The target is a protein from Alphaproteobacteria annotated as an ATPase, and the sequence used here may be just one domain of it.

Target sequence: MLCANSALAGVQTASASQIALAFDVELAGPPSDAWKHVVDVAAWWSSEHTYSGQAKNLSLDVRPGGCWCESWAGGGVEHARVLMAIPGKALRLEGGFGPLQGMAVKATMTFTLKPAADPSKSQLHVVYLVNGTAESKLDGLAAPVDGVLSIQFGRLAALK

The starting design is a helical minibinder of 85 residues: MEESREERRERIRRRFRELKDALEKYIEEVEDENPSLAQVLIELLIILLNVKDAYMGDDPDDEDLEAAENVINYVQNFLSYLFPQ

Structure prediction before any mutation:
Amino acid sequence: MLCANSALAGVQTASASQIALAFDVELAGPPSDAWKHVVDVAAWWSSEHTYSGQAKNLSLDVRPGGCWCESWAGGGVEHARVLMAIPGKALRLEGGFGPLQGMAVKATMTFTLKPAADPSKSQLHVVYLVNGTAESKLDGLAAPVDGVLSIQFGRLAALK
Amino acid sequence: MEESREERRERIRRRFRELKDALEKYIEEVEDENPSLAQVLIELLIILLNVKDAYMGDDPDDEDLEAAENVINYVQNFLSYLFPQ
């Protein structure tokens, strides 16, 4: 086994009051096509990381104030709300995406697309910022959040 | 060789019970010293309890069992990050 601490691949900072995660992945297609994959969240978010156990219950209304929602017979969740959507270029969301919702923290996730060196591909950059107080003890959550999000963006990158 | 639906259902109910008991125990152990972690565990417990109400009635079908198992896996995996062996 390699040194265990080097395994925090997406984590940029981690303190009691702040975590910052960043991910870089290559997507199929130019930015206009890659955008269609990014916003089709039910196609790539894992069913094993949903409240209902079924990714088909996810939806994203791609406009300012729109919901990244999960709805099923047992309930409903707003995982995040759209702050900004510029097709083919940028998507910014505000939300906790699961267990962070109850912690009274502020969280933003920003997707940025640009053409890759191969013009048939796109480069996606994602930043997830979570701010709380010293009492939030966010550093203890950095690894599990990084693990969950790494899986999701890996699934997004695998779409054709 | 194949697990029957009844065997799958019983395995899922056993896993549910084990995780519920573990979460309740962890919450009690941490709530005074790490209320932020306790809140995360409470949210996981809420997610897990929703499985019982939504999918684990008297005669769940295969889709119900798959959804239940996905949520149980989520909770188990998240706990593994929080409390590594």

The site combines target loops around residues 47–54 and 98–103, Trp72 on a strand, and helical surface between Glu135 and Ile151. The binder meets it mainly with its second and third helices. All structures and changes in binding described here are computer predictions, with no laboratory measurement behind them. Each mutant is built on, and compared with, the best design so far: the incumbent.

## Mutant 1: Val40→Glu

The binder's Val40, on helix 2, rests against the target's Met103 and Leu141. With glutamate here, predicted binding is far weaker, and the starting design stays. No reliable bound arrangement emerges, probably because a charged group is costly to bury among nonpolar side chains.

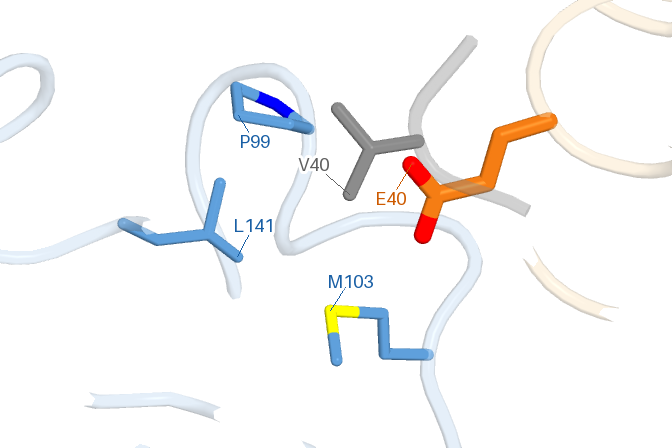
Val40→Glu near the target's Pro99, Met103 and Leu141, with the old side chain gray, the new one orange and target residues blue. Only one of the repeated predictions is pictured each time, with dashes for its possible hydrogen bonds; some don't hold up in repeat predictions, and the text doesn't count them.

## Mutant 2: Gln39→Arg, Asn77→Arg, Phe78→Trp

On binder helix 2, Gln39 touches the target's Gly102. On helix 3, Asn77 has no consistent partner, while Phe78 lies against the target's Pro99 and Pro144. The modelled interaction gets stronger, and all three substitutions carry forward.

Arg39 and Trp78 keep their predecessors' partners, while Arg77 adds a salt bridge to the target's Glu48 and a hydrogen bond to its His49. That added reach is a plausible explanation, though this mutant cannot separate the three.

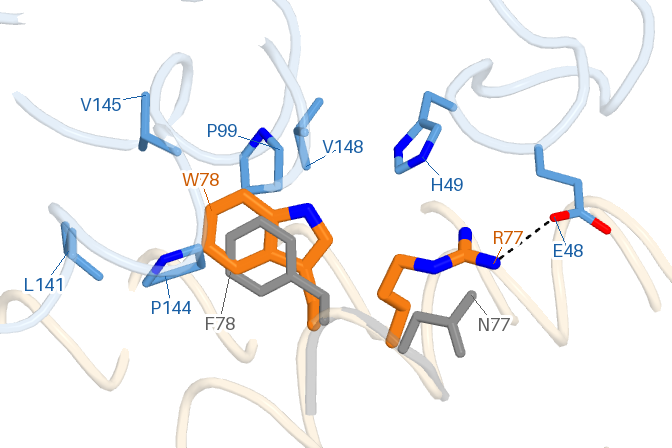
Phe78→Trp and Asn77→Arg, with target residues including Glu48, His49, Pro99 and Pro144.

## Mutant 3: Trp78→Phe

This reverses one substitution, where the binder's Trp78 meets the target's Pro99 and Pro144. Predicted binding is essentially unchanged, so tryptophan stays. Phenylalanine covers both prolines and reaches the target's Val148. Either ring seems to suit this nonpolar patch, suggesting that the previous gain owed more to one or both arginines.

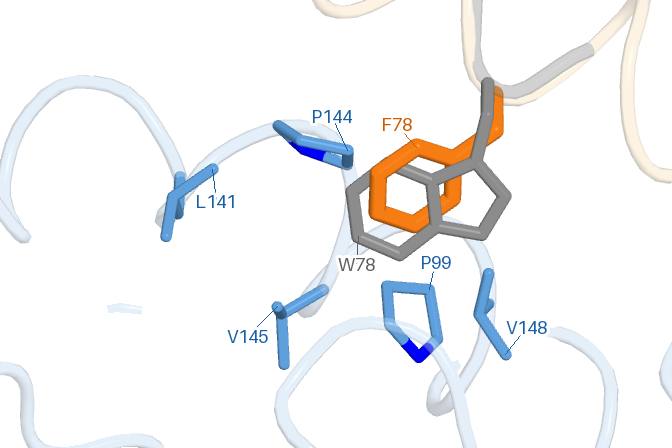
Trp78→Phe beside the target's Pro99, Leu141, Pro144, Val145 and Val148.

## Mutant 4: Glu63→Ser

Glu63, on binder helix 3, forms a salt bridge with the target's Lys56. The mutant performs about as well in silico as the incumbent, which is retained. Serine only grazes the target's Gln54, so the lost charge pair apparently contributes little.

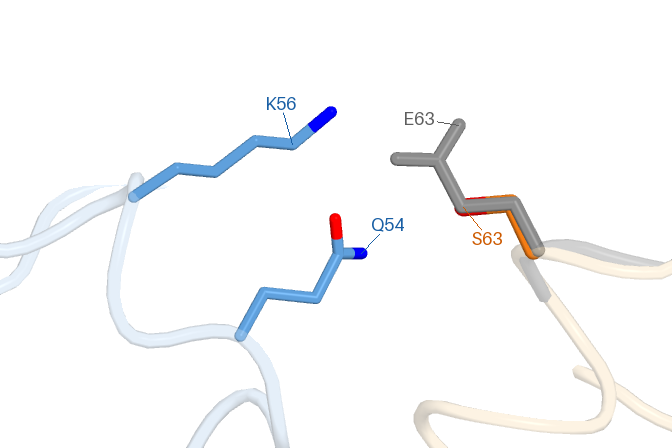
Glu63→Ser with the target's Gln54 and Lys56.

## Mutant 5: Glu43→Gln, Glu63→Ala, Asn70→Asp

The binder's Glu43, on helix 2, hydrogen-bonds to the target's Tyr51 and touches Pro99, and Glu63 pairs with the target's Lys56. Asn70, on helix 3, sits against the target's Ser47, Glu48 and Gly53, hydrogen-bonding to the glycine's backbone. The modelled interaction gets much weaker, and none of these is kept.

Gln43 loses the target's Tyr51, Ala63 has no stable contact, and Asp70 gives up the backbone bond while placing a negative charge near the target's Glu48. Since serine was tolerated at 63, suspicion falls on 43 and 70.

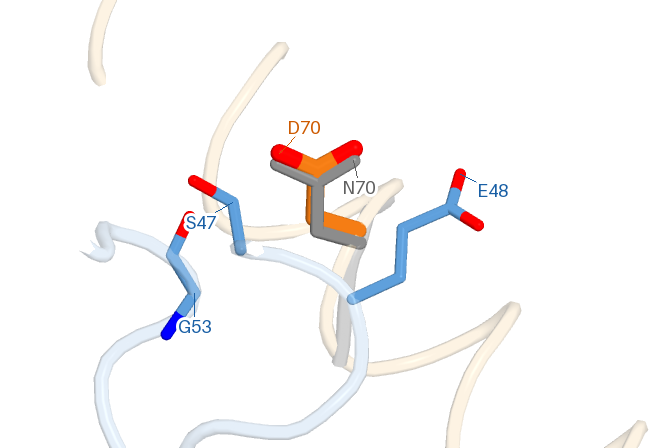
Asn70→Asp next to the target's Ser47, Glu48 and Gly53.

## Mutant 6: Glu63→Ile

The binder glutamate that pairs with the target's Lys56 now becomes a branched, nonpolar residue. Predicted binding holds level, and Glu63 remains. Like serine, isoleucine just brushes the target's Gln54, further evidence that this salt bridge is dispensable.

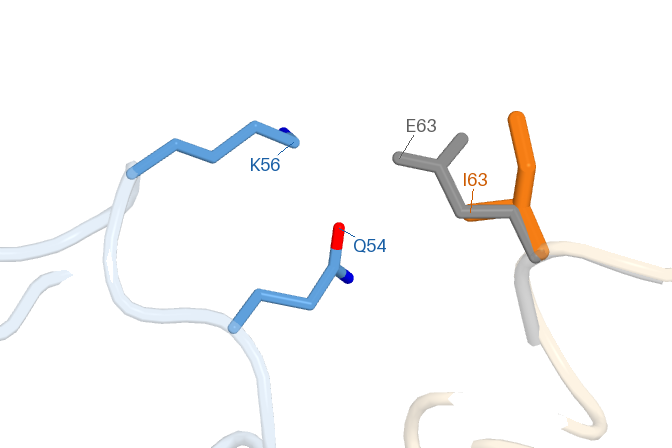
Glu63→Ile with the target's Gln54 and Lys56.

## Mutant 7: Glu33→Asp

Glu33, on binder helix 1, hydrogen-bonds through its backbone to the target's Lys137. Shortening it makes no real difference in silico, and the incumbent stands. Aspartate keeps the bond, as expected for a contact made by the main chain.

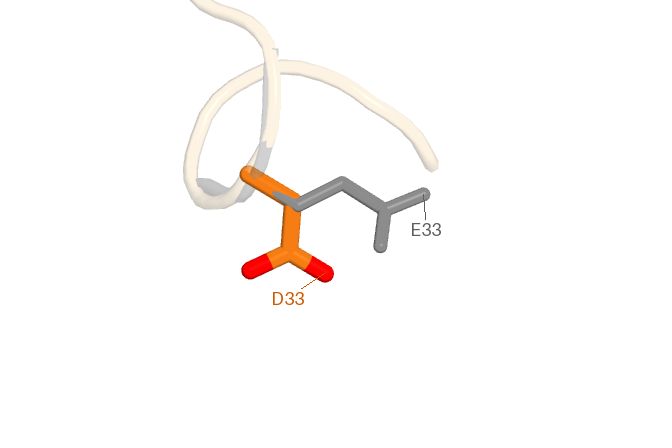
Glu33→Asp, with no target residue close enough to be drawn.

## Mutant 8: Ile47→Phe

The binder's Ile47, on helix 2, leans on the target's Tyr51. This mutant underperforms badly in silico and is dropped. Phenylalanine still touches the tyrosine, but the binder's Glu43, one turn away, loses its hold on the target's Tyr51 and Pro99. The larger ring probably crowds a close fit.

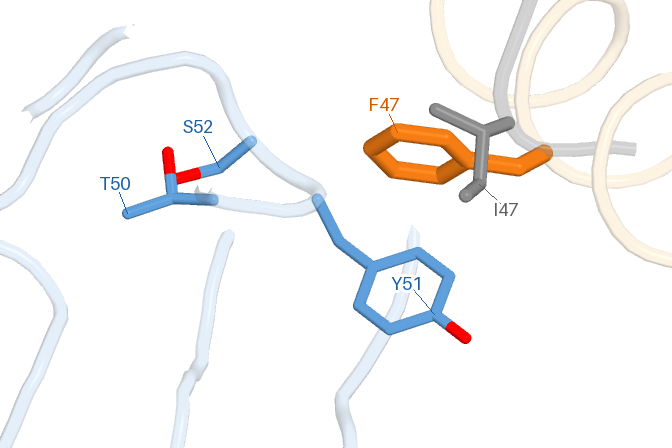
Ile47→Phe beside the target's Thr50, Tyr51 and Ser52.

## Mutant 9: Ala54→Leu

Ala54, further along binder helix 2, makes no lasting contact with the target. Leucine gives stronger predicted binding and joins the incumbent. It reaches the target's Trp72, and covering that ring with a nonpolar side chain seems to outweigh the loss of a hydrogen bond between the binder's Asn50 and the same tryptophan.

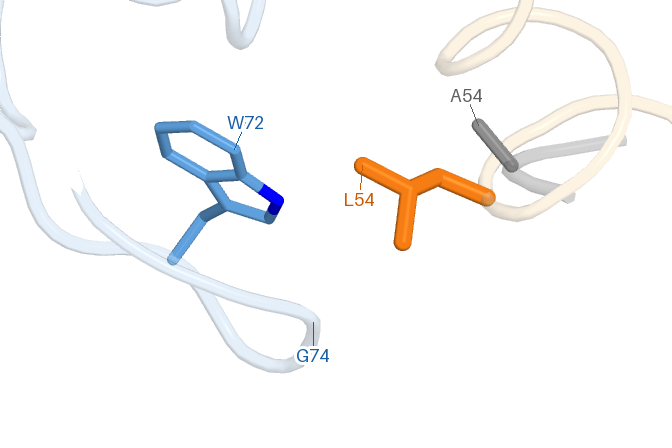
Ala54→Leu near the target's Trp72 and Gly74.

## Mutant 10: Ser36→Leu, Tyr74→Ser

Ser36, on binder helix 2, hydrogen-bonds to the backbone of the target's Ser136. Tyr74, on helix 3, spans the target's Glu48, His49, Thr50 and Pro99. Together the substitutions leave the modelled interaction far weaker, and both are discarded.

Leu36 touches the target's Met103 and Ser136 but cannot make the side-chain hydrogen bond. Ser74 bonds to the target's His49 and Glu48 backbone while losing Thr50 and Pro99. Either change could be responsible.

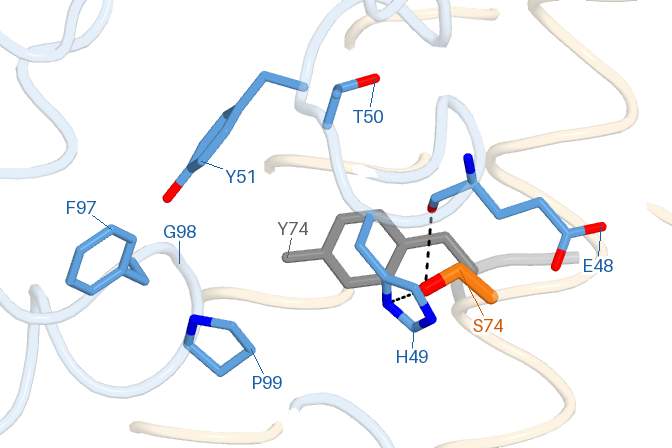
Tyr74→Ser, with target residues including Glu48, His49, Thr50 and Pro99.

## Mutant 11: Val71→Phe, Tyr81→Met

Both lie on binder helix 3. Val71 skims the target loop from Thr50 to Gly53, and Tyr81 covers the target's Ala143, Pro144 and Gly147. Predicted binding falls sharply, so the incumbent stays.

Phe71 presses on the target's Tyr51, whose backbone loses a hydrogen bond from the binder's Asn50. Met81 retains only the target's Pro144. Crowding at the loop, reduced coverage of the helix, or both may be the cause.

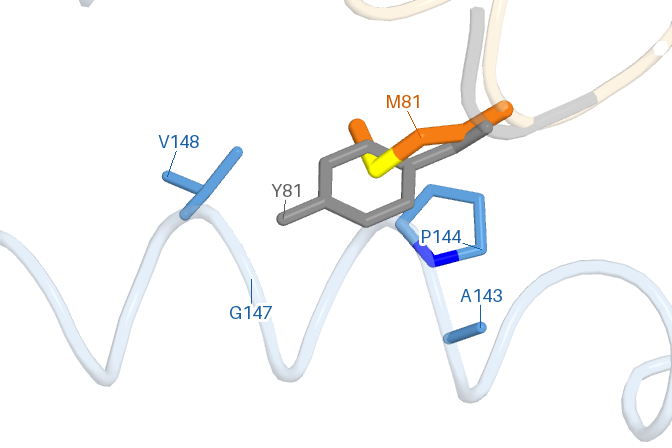
Tyr81→Met with the target's Ala143, Pro144, Gly147 and Val148.

## Mutant 12: Glu43→Trp, Trp78→Tyr

The binder's Glu43 engages the target's Tyr51 and Pro99, while Trp78 now contacts the target's Pro99, Pro144 and Val148. The pair underperforms by a wide margin in silico and is set aside.

Both new residues keep those partners, and Trp43 adds the target's Gly98. However, the binder's Val40 loses the target's Met103, and its Leu44 and Tyr74 lose Pro99. Bulk at 43 may displace these neighbours, or the hydroxyl at 78 may be unwelcome in a nonpolar patch.

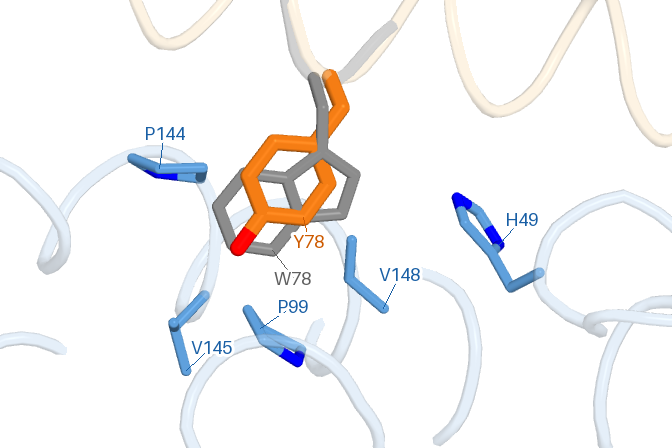
Trp78→Tyr, with target residues including Pro99, Pro144 and Val148.

## Mutant 13: Tyr55→His, Tyr74→Gly

Tyr55, on binder helix 2, touches the target's Ser52 and hydrogen-bonds to its backbone. The binder's Tyr74 lies across the target's Glu48, His49, Thr50 and Pro99. This mutant outperforms the incumbent in silico and replaces it.

His55 preserves the bond, and the binder's Gly74 makes only faint contact. Meanwhile its Val51 and Leu54 settle against the target's Ser52, and Glu63 bonds to the target's Gln54. Less bulk may let the helices seat better, though neither substitution is tested alone. Tyr74 is evidently not essential, which casts more suspicion on Leu36 in mutant 10.

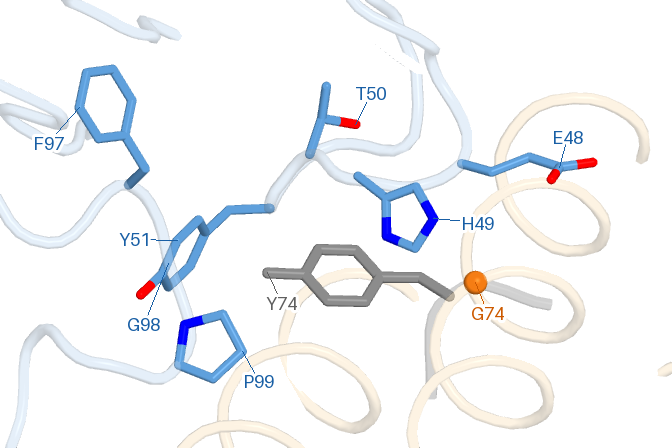
Tyr74→Gly, with target residues including Glu48, His49, Thr50 and Pro99.

## Mutant 14: Glu33→Gln, Ala67→Ser, Arg77→Phe

The binder's Glu33 bonds to the target's Lys137, and Ala67, on helix 3, meets the target's Gly53 and Gln54. Arg77 engages the target's Glu48, His49 and Ile151. The modelled interaction hardly moves, and the incumbent is kept.

Gln33 retains the backbone bond, and Ser67 hydrogen-bonds to the target's Gln54. Phe77 trades the salt bridge for contact with the target's His49, Gly147, Val148 and Ile151, so nonpolar packing may be able to stand in for charge pairing here.

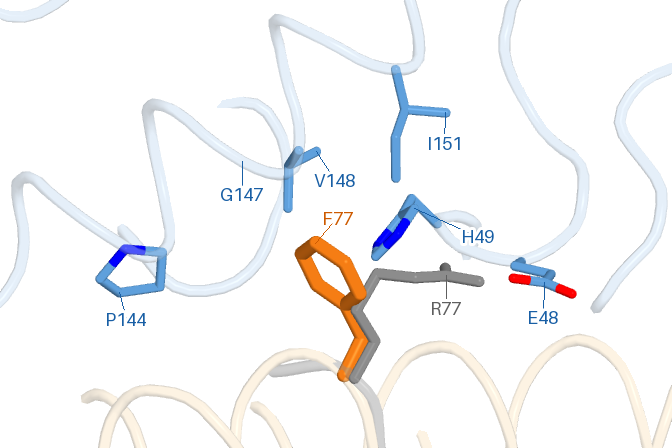
Arg77→Phe, with target residues including Glu48, His49, Val148 and Ile151.

## Mutant 15: Val51→Phe

Val51, on binder helix 2, nestles against the target's Ser52. Predicted binding is weaker with phenylalanine, so valine stays. The ring finds no consistent partner, and the binder's Asn50 loses its bond to the backbone of the target's Tyr51. Again, a large side chain seems to fit poorly beside this loop.

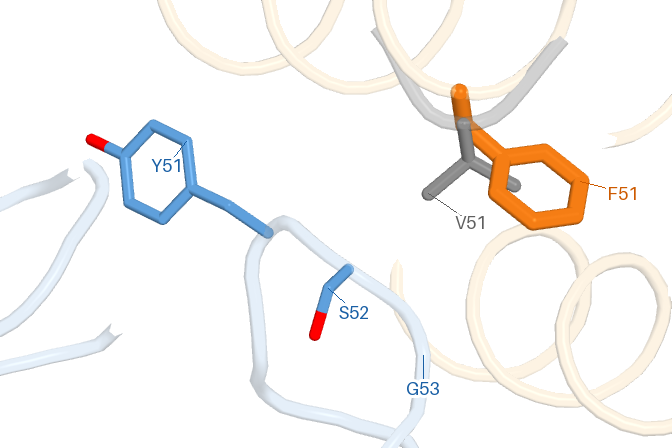
Val51→Phe near the target's Tyr51, Ser52 and Gly53.

## Mutant 16: Asn34→Gln, Val40→Leu

Asn34, in a binder loop, has a glancing contact with the target's Lys137, and Val40 rests on the target's Met103 and Leu141. In silico the result is a tie, and neither is adopted. Gln34 has no regular partner, while Leu40 keeps both contacts and adds the target's Pro99. Unlike glutamate, leucine preserves the nonpolar character this spot appears to need.

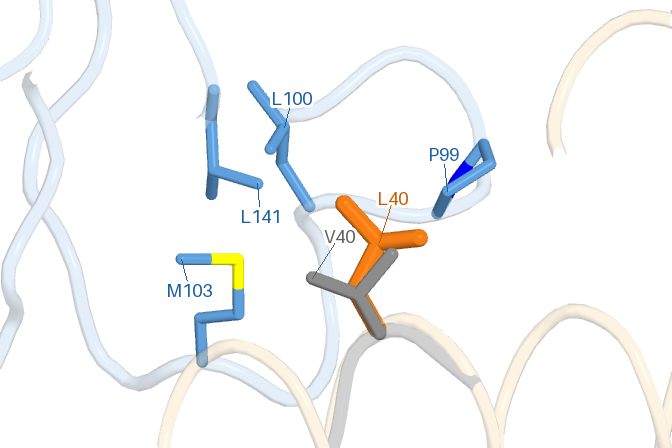
Val40→Leu among the target's Pro99, Leu100, Met103 and Leu141.

## What the predictions favor

The best design is mutant 13, which carries Gln39→Arg, Ala54→Leu, Tyr55→His, Tyr74→Gly, Asn77→Arg and Phe78→Trp. Its interface is modelled with confidence, and its predicted binding is far stronger than the starting design's.

Final sequence: MEESREERRERIRRRFRELKDALEKYIEEVEDENPSLARVLIELLIILLNVKDLHMGDDPDDEDLEAAENVINGVQRWLSYLFPQ

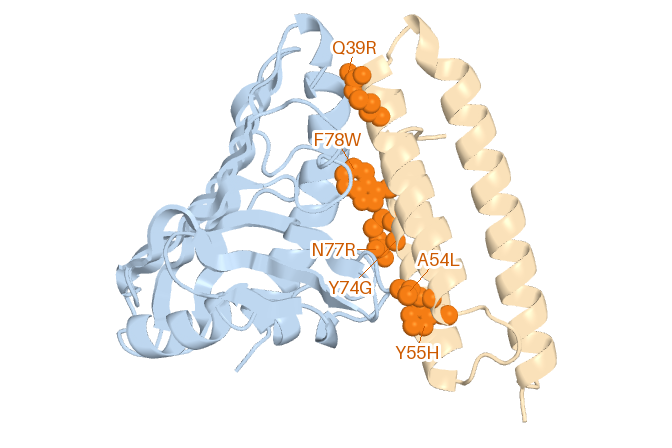
The final complex, with the target pale blue, the binder pale orange and side chains that differ from the start as orange spheres.

The predictions favor nonpolar binder residues on the target's nonpolar patches: valine or leucine at 40 against Met103 and Leu141, leucine at 54 against Trp72, and tryptophan or phenylalanine at 78 over Pro99 and Pro144. Binder position 77 appears to suit a large side chain, either arginine reaching the target's Glu48 or phenylalanine reaching its Val148 and Ile151.

Along the target's 47–54 loop, they favor modest size: binder Ile47 and Val51, and the His55 and Gly74 pairing. The binder's hydrogen-bonding Ser36, Glu43 and Asn70, along with Tyr81, look worth keeping, although each was changed only in combination. Binder positions 33 and 63 are forgiving.

The changes to avoid are a buried charge at binder position 40, bulky rings at 47 and 51, and, more tentatively, a ring at 71 or an acid at 70 facing the target's Glu48.